# A nanobody against a DUF2087 domain-containing protein

The target is a DUF2087 domain-containing protein from the Terrabacteria group.

Target sequence: MAALYRARPNGRAPRRFEEKVLHDFLEDGRLKAIPRQRKKREVVLRHLAGKFEPGPSYTEKAVNEVLHRYHEDVATLRREMVGYGLLARLGSEYWRAQ

Starting nanobody, numbered sequentially along the chain: QVQLQESGGGLVQAGGSLRLSCAASGSISGFNKIGWYRQAPGKQRELLASINGYGYTYYADSVKDRFTISRDNAKNTVYLQINSLKPEDTAVYYCNSAKLVGAGEAESYWGQGTQVTVSS

Predicted starting complex, target first:
């Protein structure tokens, strides 16, 4: 039990906290709401970043198409993922930053 | 600022191989993406392969069976092994680094290019 609550070396939240956030905010793989609390929002955004392949570049339209599978407000998700350093952006080109 | 220097281009007969090198000034790791592109006369520059700081690779369908991208972190160098070369592979080959300058915001740095010419 104690090991599940220990913060990870990369500053990520404990595994049990992440699992609870995903349980609370996802339903059938879709995001019910974008969390207002920053720590919870980071967990959700990291989960969504994992839906991208870690090599290729994506157009903005392609990013939106992936994100639209999970929530309607794709523009907010995209901007937040760039802001958290989960997606990298150069002009209209995107790729996984992690 | 990241400076990139390509080498290893040249003239090669069809069916031959070359190993292109992209030496970076300073460490490029983590979130950075290093890509190899090419541009033939009158055509747009196209992405061939890329590798990120965690070692994940990407290949364009046109080259995935013949090209291999790899990385030597100790030398800050990215390689593109190009095999089974065809005359249509004739182009200037460019290395690109997309370096983060904010959280997820990046700037692009290009090398000078190295000519690959494949004779029939």
């Amino acid at each position: 039990m104690a090991a599940l609550y220990r913060a990870r070396p990369n500053g990520r939240a404990p595994r049990r906290f992440e699992e609870k956030v995903l349980h609370d905010f996802l339903e059938d793989g879709r995001l019910k709401a974008i969390p207002r609390q920053r720590k919870k929002r980071e967990v959700v955004l990291r989960h969504l970043a994992g839906k991208f392949e870690p090599g290729p570049s994506y157009t903005e339209k392609a990013v939106n198409e992936v994100l639209h599978r999970y929530h309607e407000d794709v523009a907010t998700l995209r901007r937040e993922m760039v802001g958290y350093g989960l997606l990298a952006r150069l002009g209209s080109e995107y790729w996984r930053a992690q | 600022q990241v400076q990139l220097q390509e080498s290893g281009g040249g003239l090669v007969q069809a069916g031959g191989s070359l190993r292109l090198s992209c030496a970076a000034s300073g460490s490029i790791s983590g979130f950075n993406k290093i890509g190899w592109y090419r541009q033939a006369p009158g055509k747009q520059r196209e992405l061939l392969a890329s590798i990120n700081g965690y070692g994940y690779t990407y290949y364009a369908d046109s080259v995935k069976d013949r090209f291999t991208i790899s990385r030597d972190n100790a030398k800050n160098t990215v390689y593109l092994q190009i095999n089974s070369l065809k005359p249509e592979d004739t182009a200037v080959y460019y290395c690109n680094s997309a370096k983060l300058v904010g959280a997820g915001e990046a700037e692009s740095y290009w090398g000078q290019g190295t000519q690959v010419t494949v004779s029939s």

All structures and binding effects here are computed estimates that experiments would have to confirm.

## CDR2 beside the target's loop

The first candidate is S50H, in the binder's CDR2, where Ser50 has no lasting contact with the target. When S50H is introduced, the predicted complex is tighter. His50 just reaches target Ser57, so the longer side chain may fill a gap at the edge of the interface. This becomes the working design.

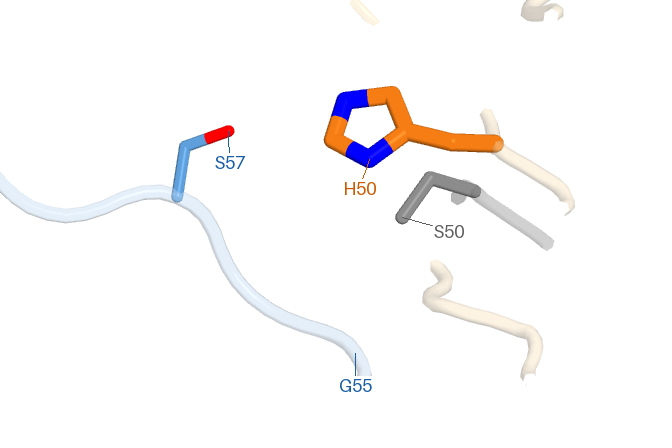
S50H near target Gly55 and Ser57, with the old side chain gray, the new one orange and target residues blue. The close-ups each come from a single predicted structure, whose polar contacts are dashed; the discussion ignores those that don't recur across predictions.

## CDR3 and its neighbors at the strand and helix

A106Y/E107M alters CDR3. Binder Ala106 forms a backbone hydrogen bond with target Arg89 and rests against Trp95, while binder Glu107 grazes target Leu90. In brief, the prediction is much worse. No reliable binding pose emerges, perhaps because tyrosine cannot fit where the two backbones lie so close. The working design stays.

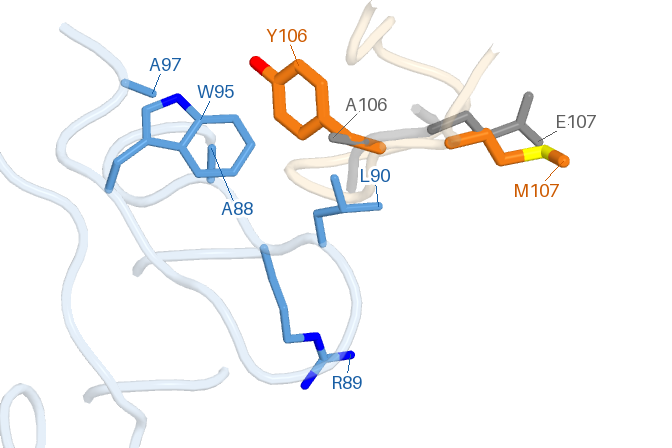
A106Y/E107M near target Arg89, Leu90 and Trp95.

In Y56N/A103I, binder Tyr56 starts out against target Pro54, and binder Ala103 against the helix residue Gly83. Predicted engagement of the target wanes. Asn56 only skims target Pro54 and Gly55, Ile103 brushes target residues 82 to 85, and binder Gly104 loses its backbone hydrogen bond to target Val82. The branched isoleucine may displace the loop, though losing the aromatic ring could also matter.

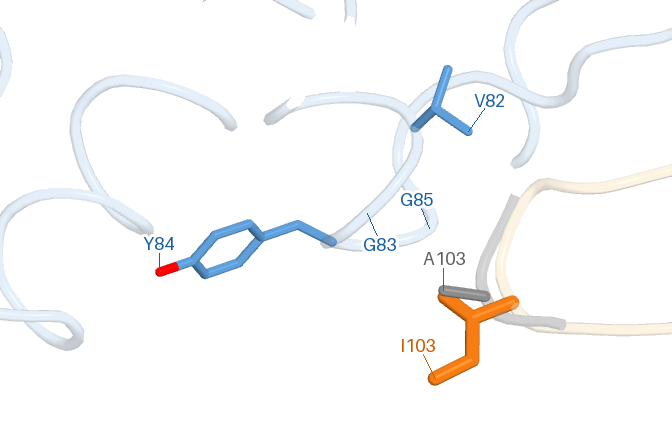
A103I beside target Val82, Gly83, Tyr84 and Gly85.

Y58H/A103G changes binder Tyr58, which has no stable target contact, and Ala103, which leans on target Gly83. With these mutations, the modelled complex is tighter. His58 settles against target Gly55 and Pro56, and Gly103 lightly touches Val82, Gly83 and Gly85. Either the new packing or a more pliable CDR3 could be responsible, and both mutations enter the working design.

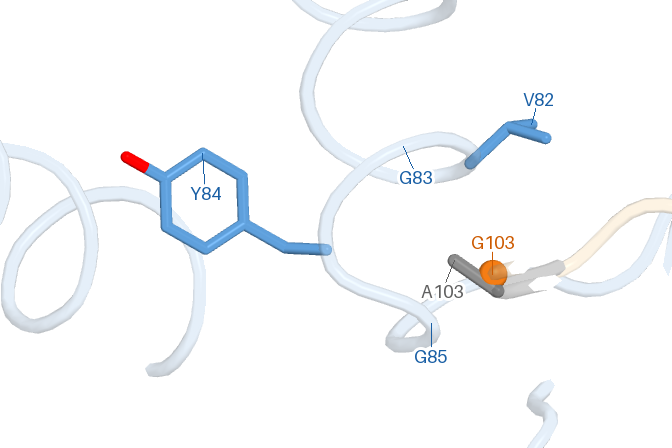
A103G beside target Val82, Gly83, Tyr84 and Gly85.

Y54T/G104K replaces binder Tyr54, which lies against target Gln98, and Gly104, whose backbone hydrogen-bonds to target Val82 and Arg89. The computed verdict is far worse, and the binder cannot be placed with confidence. Glycine permits close approaches and backbone angles that lysine does not, making position 104 the likelier cause.

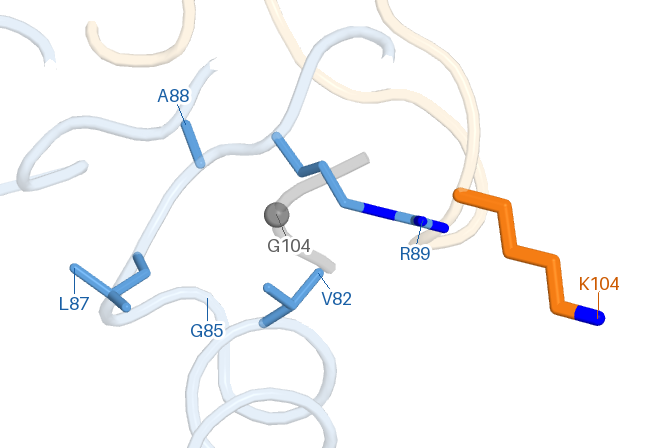
G104K laid onto the earlier design's pose, near target Val82, Ala88 and Arg89.

H58L/L100V changes two packing residues of the binder: His58, against target Gly55 and Pro56, and Leu100, against target Ala88. Engagement is predicted to weaken. Leu58 loses its hold and the shorter Val100 hardly reaches Ala88. Binder Phe31 gains contact with target Ala97 and Gln98, apparently without making up the loss.

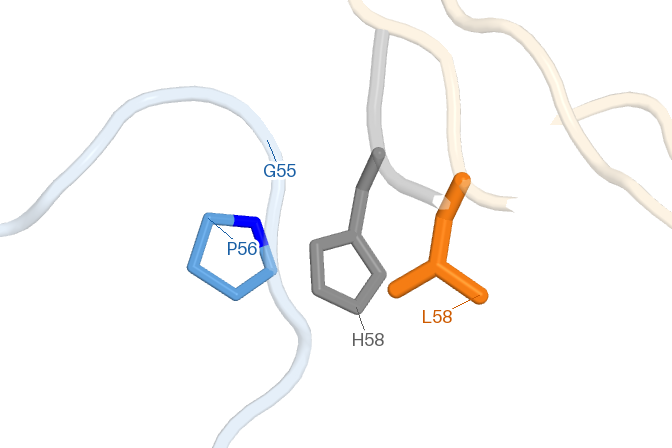
H58L near target Gly55 and Pro56.

Y56I/G104Y removes the binder's ring from target Pro54 and adds one at the glycine that bonds to target Val82 and Arg89. Once these are introduced, the predicted complex is far weaker, with no dependable pose. Crowding at 104 is again plausible, although the Tyr56 mutation may contribute.

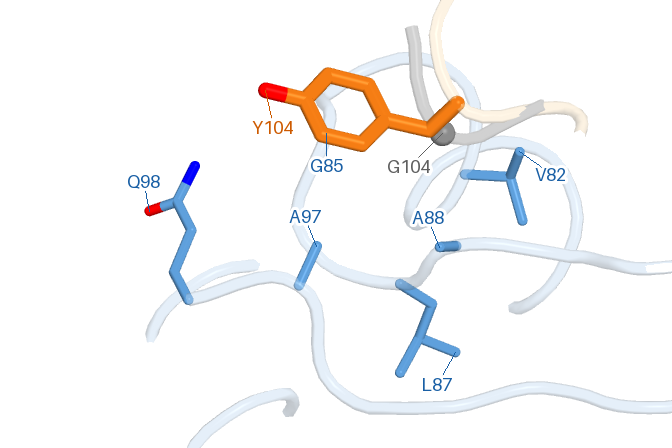
G104Y near target Val82, Gly85, Leu87 and Ala88.

A98G/L100Y concerns binder Ala98, which sits against target Trp95, and Leu100, against target Ala88. Summed up, the prediction is much worse, and no trustworthy complex forms. Glycine removes a methyl group from the tryptophan's surface while tyrosine demands more room, and either could unsettle CDR3.

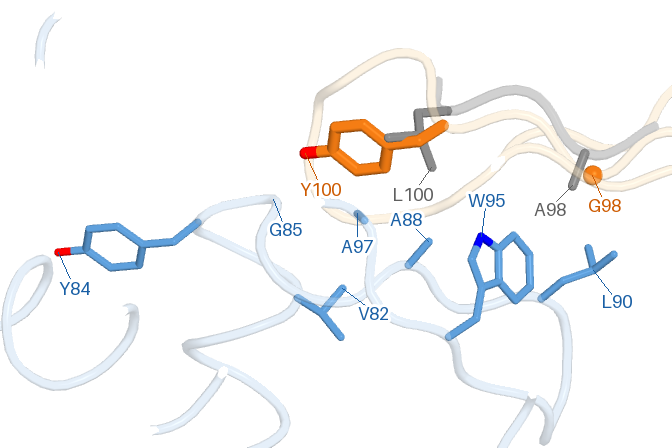
A98G/L100Y near target Ala88, Leu90 and Trp95.

T57S/E107P involves two peripheral binder residues, Thr57 grazing target Gly55 and Glu107 grazing Leu90. Modelled engagement falls sharply, leaving the pose uncertain. Such light contacts hardly explain this, but proline may distort the backbone next to the hydrogen-bonded Ala106 of the binder.

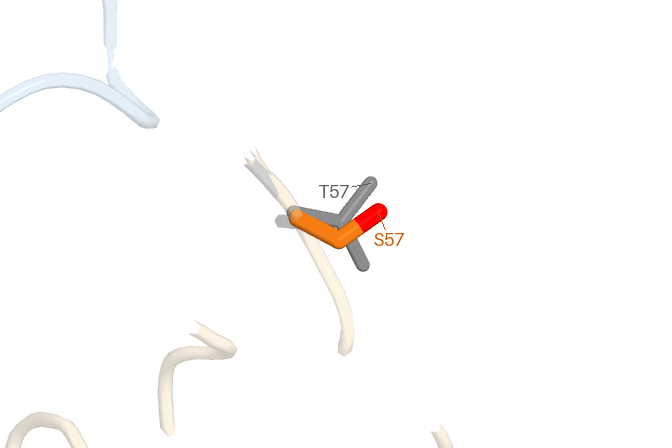
T57S laid onto the earlier design's pose, with no target residue close enough to be drawn.

## The helix contact and the surrounding loops

Y54F/G103V changes binder Tyr54, against target Gln98, and Gly103, which skims target Val82, Gly83 and Gly85. With this pair, the computed complex is weaker. Phe54 loses contact and Val103 presses against Gly83. Binder Phe31 gains contacts along target residues 95 to 97, but target Val82 loses both its hydrogen bond to binder Gly104 and its packing with Glu105. Like isoleucine, valine seems to shift the loop.

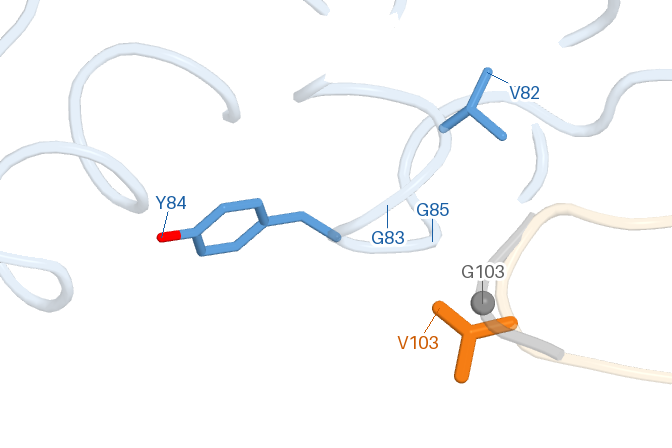
G103V beside target Val82, Gly83, Tyr84 and Gly85.

Y56H/H58L/G103S/S108Q spans two binder loops. Beforehand, Tyr56 meets target Pro54, His58 meets Gly55 and Pro56, Gly103 skims the helix, and Ser108 meets Leu90. The predicted result is far worse. Leu58 leaves its partners and only brushes target Ser57, yet His56 and Gln108 keep theirs, and Ser103 rests against target Gly83. These contacts do not explain so large a drop.

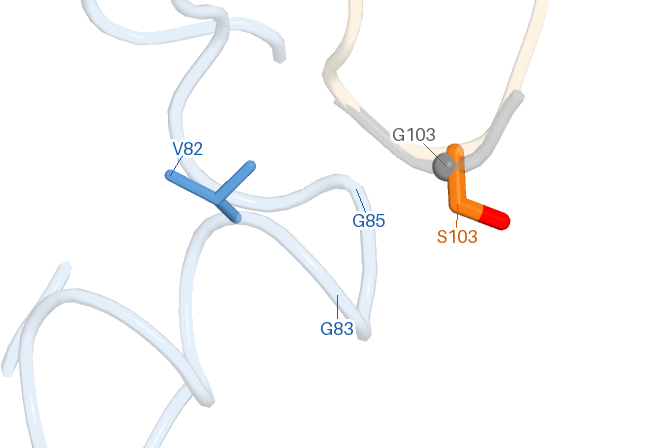
G103S beside target Val82, Gly83 and Gly85.

N32S/G104M changes two hydrogen-bonding residues of the binder. Asn32 in CDR1 bonds to target Trp95 and the backbone of Ala97, and Gly104 to target Val82 and Arg89. Predicted engagement drops steeply, and no credible pose remains. Serine may be too short to replace asparagine, and methionine, like lysine and tyrosine, may overfill position 104.

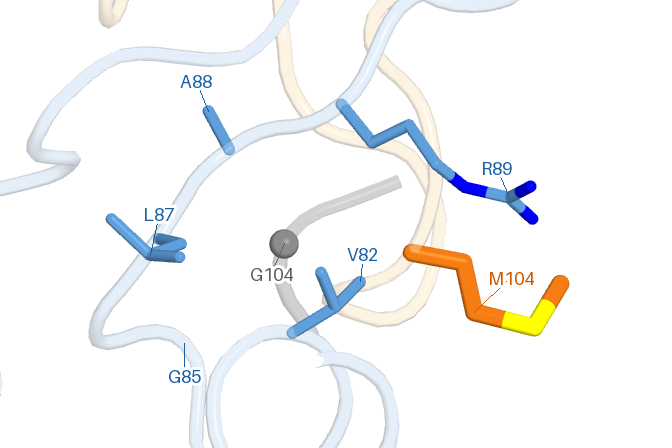
G104M laid onto the earlier design's pose, near target Val82, Ala88 and Arg89.

In K33R/H50S/Y54N/H58Y, binder Lys33 begins with a hydrogen bond to target Ser57, a salt bridge to Glu93 and packing against Trp95. Binder His50 grazes target Ser57 and Glu93, Tyr54 meets Gln98, and His58 meets Gly55 and Pro56. With all four introduced, the modelled complex is about the same. Arg33 and Tyr58 reproduce the old contacts, while Ser50 brushes target Gly55 and Asn54 brushes Gln98. Preserving the main interactions probably explains the tie, and the working design stays.

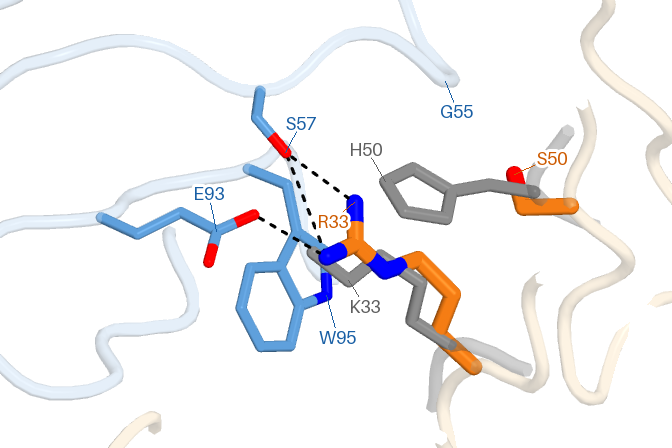
K33R/H50S near target Gly55, Ser57, Glu93 and Trp95.

## CDR3 around target Arg89 and Gly83

Y54K/G103N/E105R/A106L changes binder Tyr54 at target Gln98, Gly103 at the helix, and Ala106 at Arg89 and Trp95. It also replaces binder Glu105, which lies against target Val82 and forms a salt bridge with Arg89. The prediction, in short, is much worse, with no reliable pose. Arg105 would put like charges together and Leu106 may be too large, but the four effects cannot be separated.

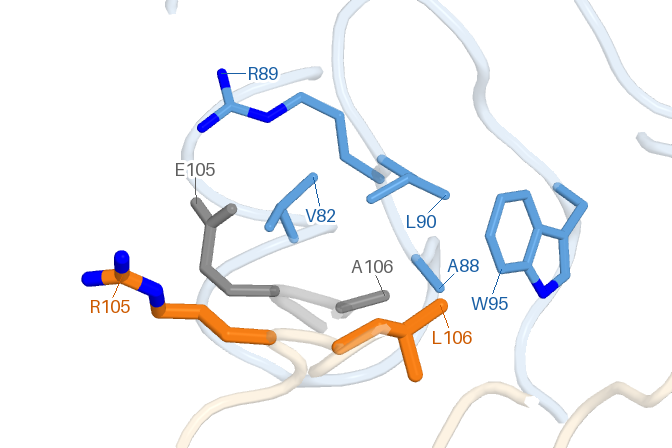
E105R/A106L near target Val82, Arg89 and Trp95.

A106P changes only the binder alanine that bonds to the backbone of target Arg89 and touches Trp95. Computed engagement declines severely, and the binder has no convincing placement. Proline lacks an amide hydrogen and restricts the backbone, so it probably disrupts the pairing. Together with tyrosine and leucine, it suggests that the site needs a small side chain on an ordinary backbone.

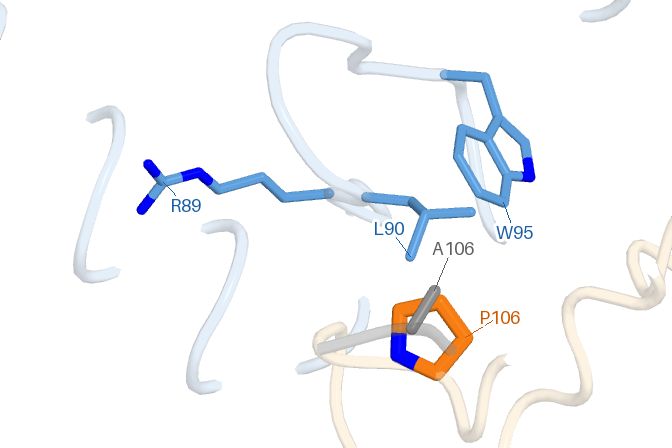
A106P near target Arg89, Leu90 and Trp95.

Y56G/G103N replaces binder Tyr56, against target Pro54, and Gly103, lightly touching the helix. When these are introduced, the predicted complex is far weaker. Asn103 lies against target Gly83 and hydrogen-bonds to its backbone, binder Phe31 gains target Ala97 and Gln98, and binder Ala106 gains Leu90. Gly56, however, scarcely reaches Pro54. Losing the ring may outweigh these gains, a reminder that added contacts need not improve a design.

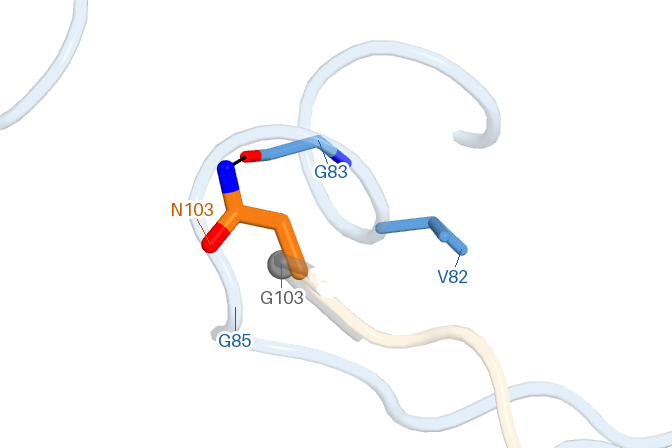
G103N beside target Val82, Gly83 and Gly85.

H58Y/G103V revisits binder His58, against target Gly55 and Pro56, and Gly103, skimming the helix. In a word, the prediction is worse. Tyr58 makes no lasting contact here, though binder Tyr56 picks up target Gly55. Val103 presses against target Gly83 and Tyr84, and binder Gly104 and Glu105 again lose their hold on Val82. The repetition points to branching at 103 as a likely cause.

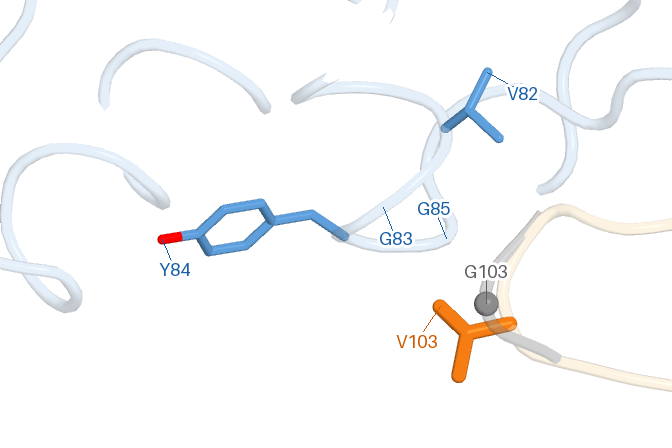
G103V with target Val82, Gly83, Tyr84 and Gly85.

## CDR1 and CDR2 around target Trp95

K33R/N52W changes binder Lys33, which contacts target Ser57, Glu93 and Trp95, and Asn52, which hydrogen-bonds to the backbone of target Pro54. Predicted engagement intensifies. Arg33 keeps the lysine's interactions, while Trp52 trades the hydrogen bond for packing against target Gly55 and Trp95. Either arginine's broad charged group or the added aromatic surface could help, and both mutations join the working design.

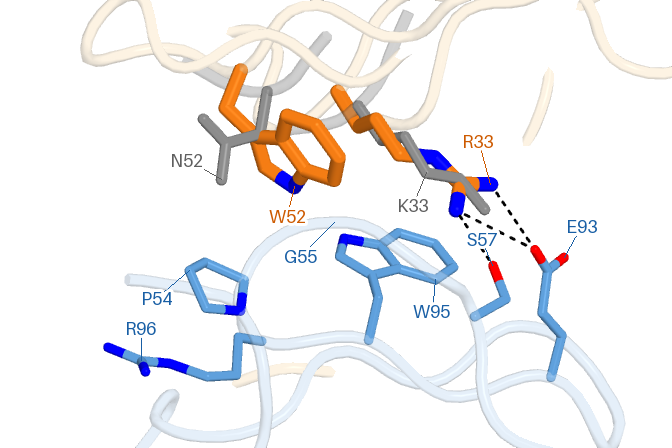
K33R/N52W near target Gly55, Ser57, Glu93 and Trp95.

G30S/W52D/Y54N/G102N replaces binder Trp52, against target Gly55 and Trp95, along with Gly30, Tyr54 and Gly102, none of which now holds a target contact. With these mutations, the modelled complex is tighter. Asn54 grazes target Gln98 and the other three make no persistent contact. The contacts do not explain the gain, but the Trp52 packing appears dispensable. All four are kept.

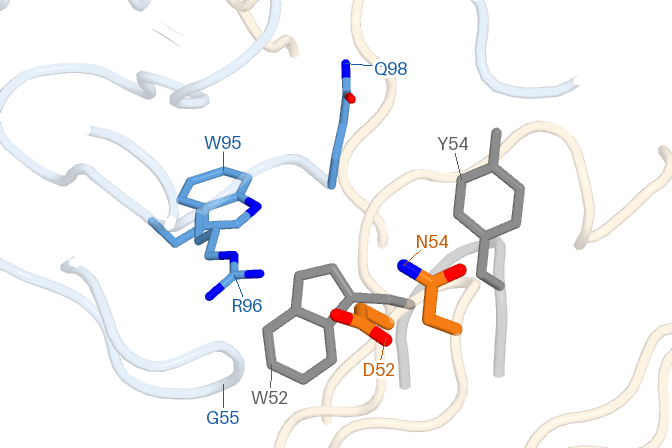
W52D/Y54N near target Gly55, Trp95, Arg96 and Gln98.

## What this target asks of a binder

That last candidate is the best overall, predicted to bind far better than the starting nanobody and with a confidently modelled interface. It carries G30S/K33R/S50H/N52D/Y54N/Y58H/G102N/A103G.

Final sequence: QVQLQESGGGLVQAGGSLRLSCAASGSISSFNRIGWYRQAPGKQRELLAHIDGNGYTHYADSVKDRFTISRDNAKNTVYLQINSLKPEDTAVYYCNSAKLVNGGEAESYWGQGTQVTVSS

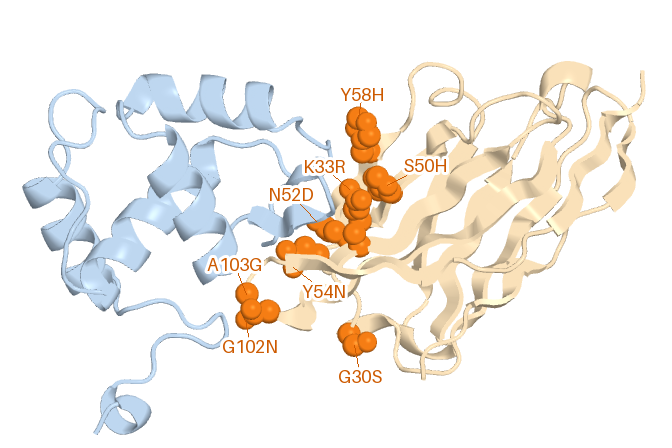
The final complex, with the target pale blue, the binder pale orange and side chains that differ from the start as orange spheres.

The predictions favor a CDR3 whose backbone pairs closely with target Val82 and Arg89. That means glycine at binder position 104, alanine at 106, and glutamate at 105 to complement Arg89. Glycine appears to suit 103, with Ser108 meeting target Leu90.

Around target Trp95, they favor binder Ala98 for packing, Asn32 for hydrogen bonds, and a long positive side chain at 33 that also reaches target Ser57 and Glu93. Along the target's Pro54 to Ser57 loop, they favor tyrosine at binder position 56 and histidine at 50 and 58. Positions 52 and 54 accept small polar residues.

The predictions disfavor proline at 106 and, on evidence from combined mutations, proline at 107, bulk at 104 or 106, branching at 103, a positive charge at 105 and loss of the tyrosine at 56.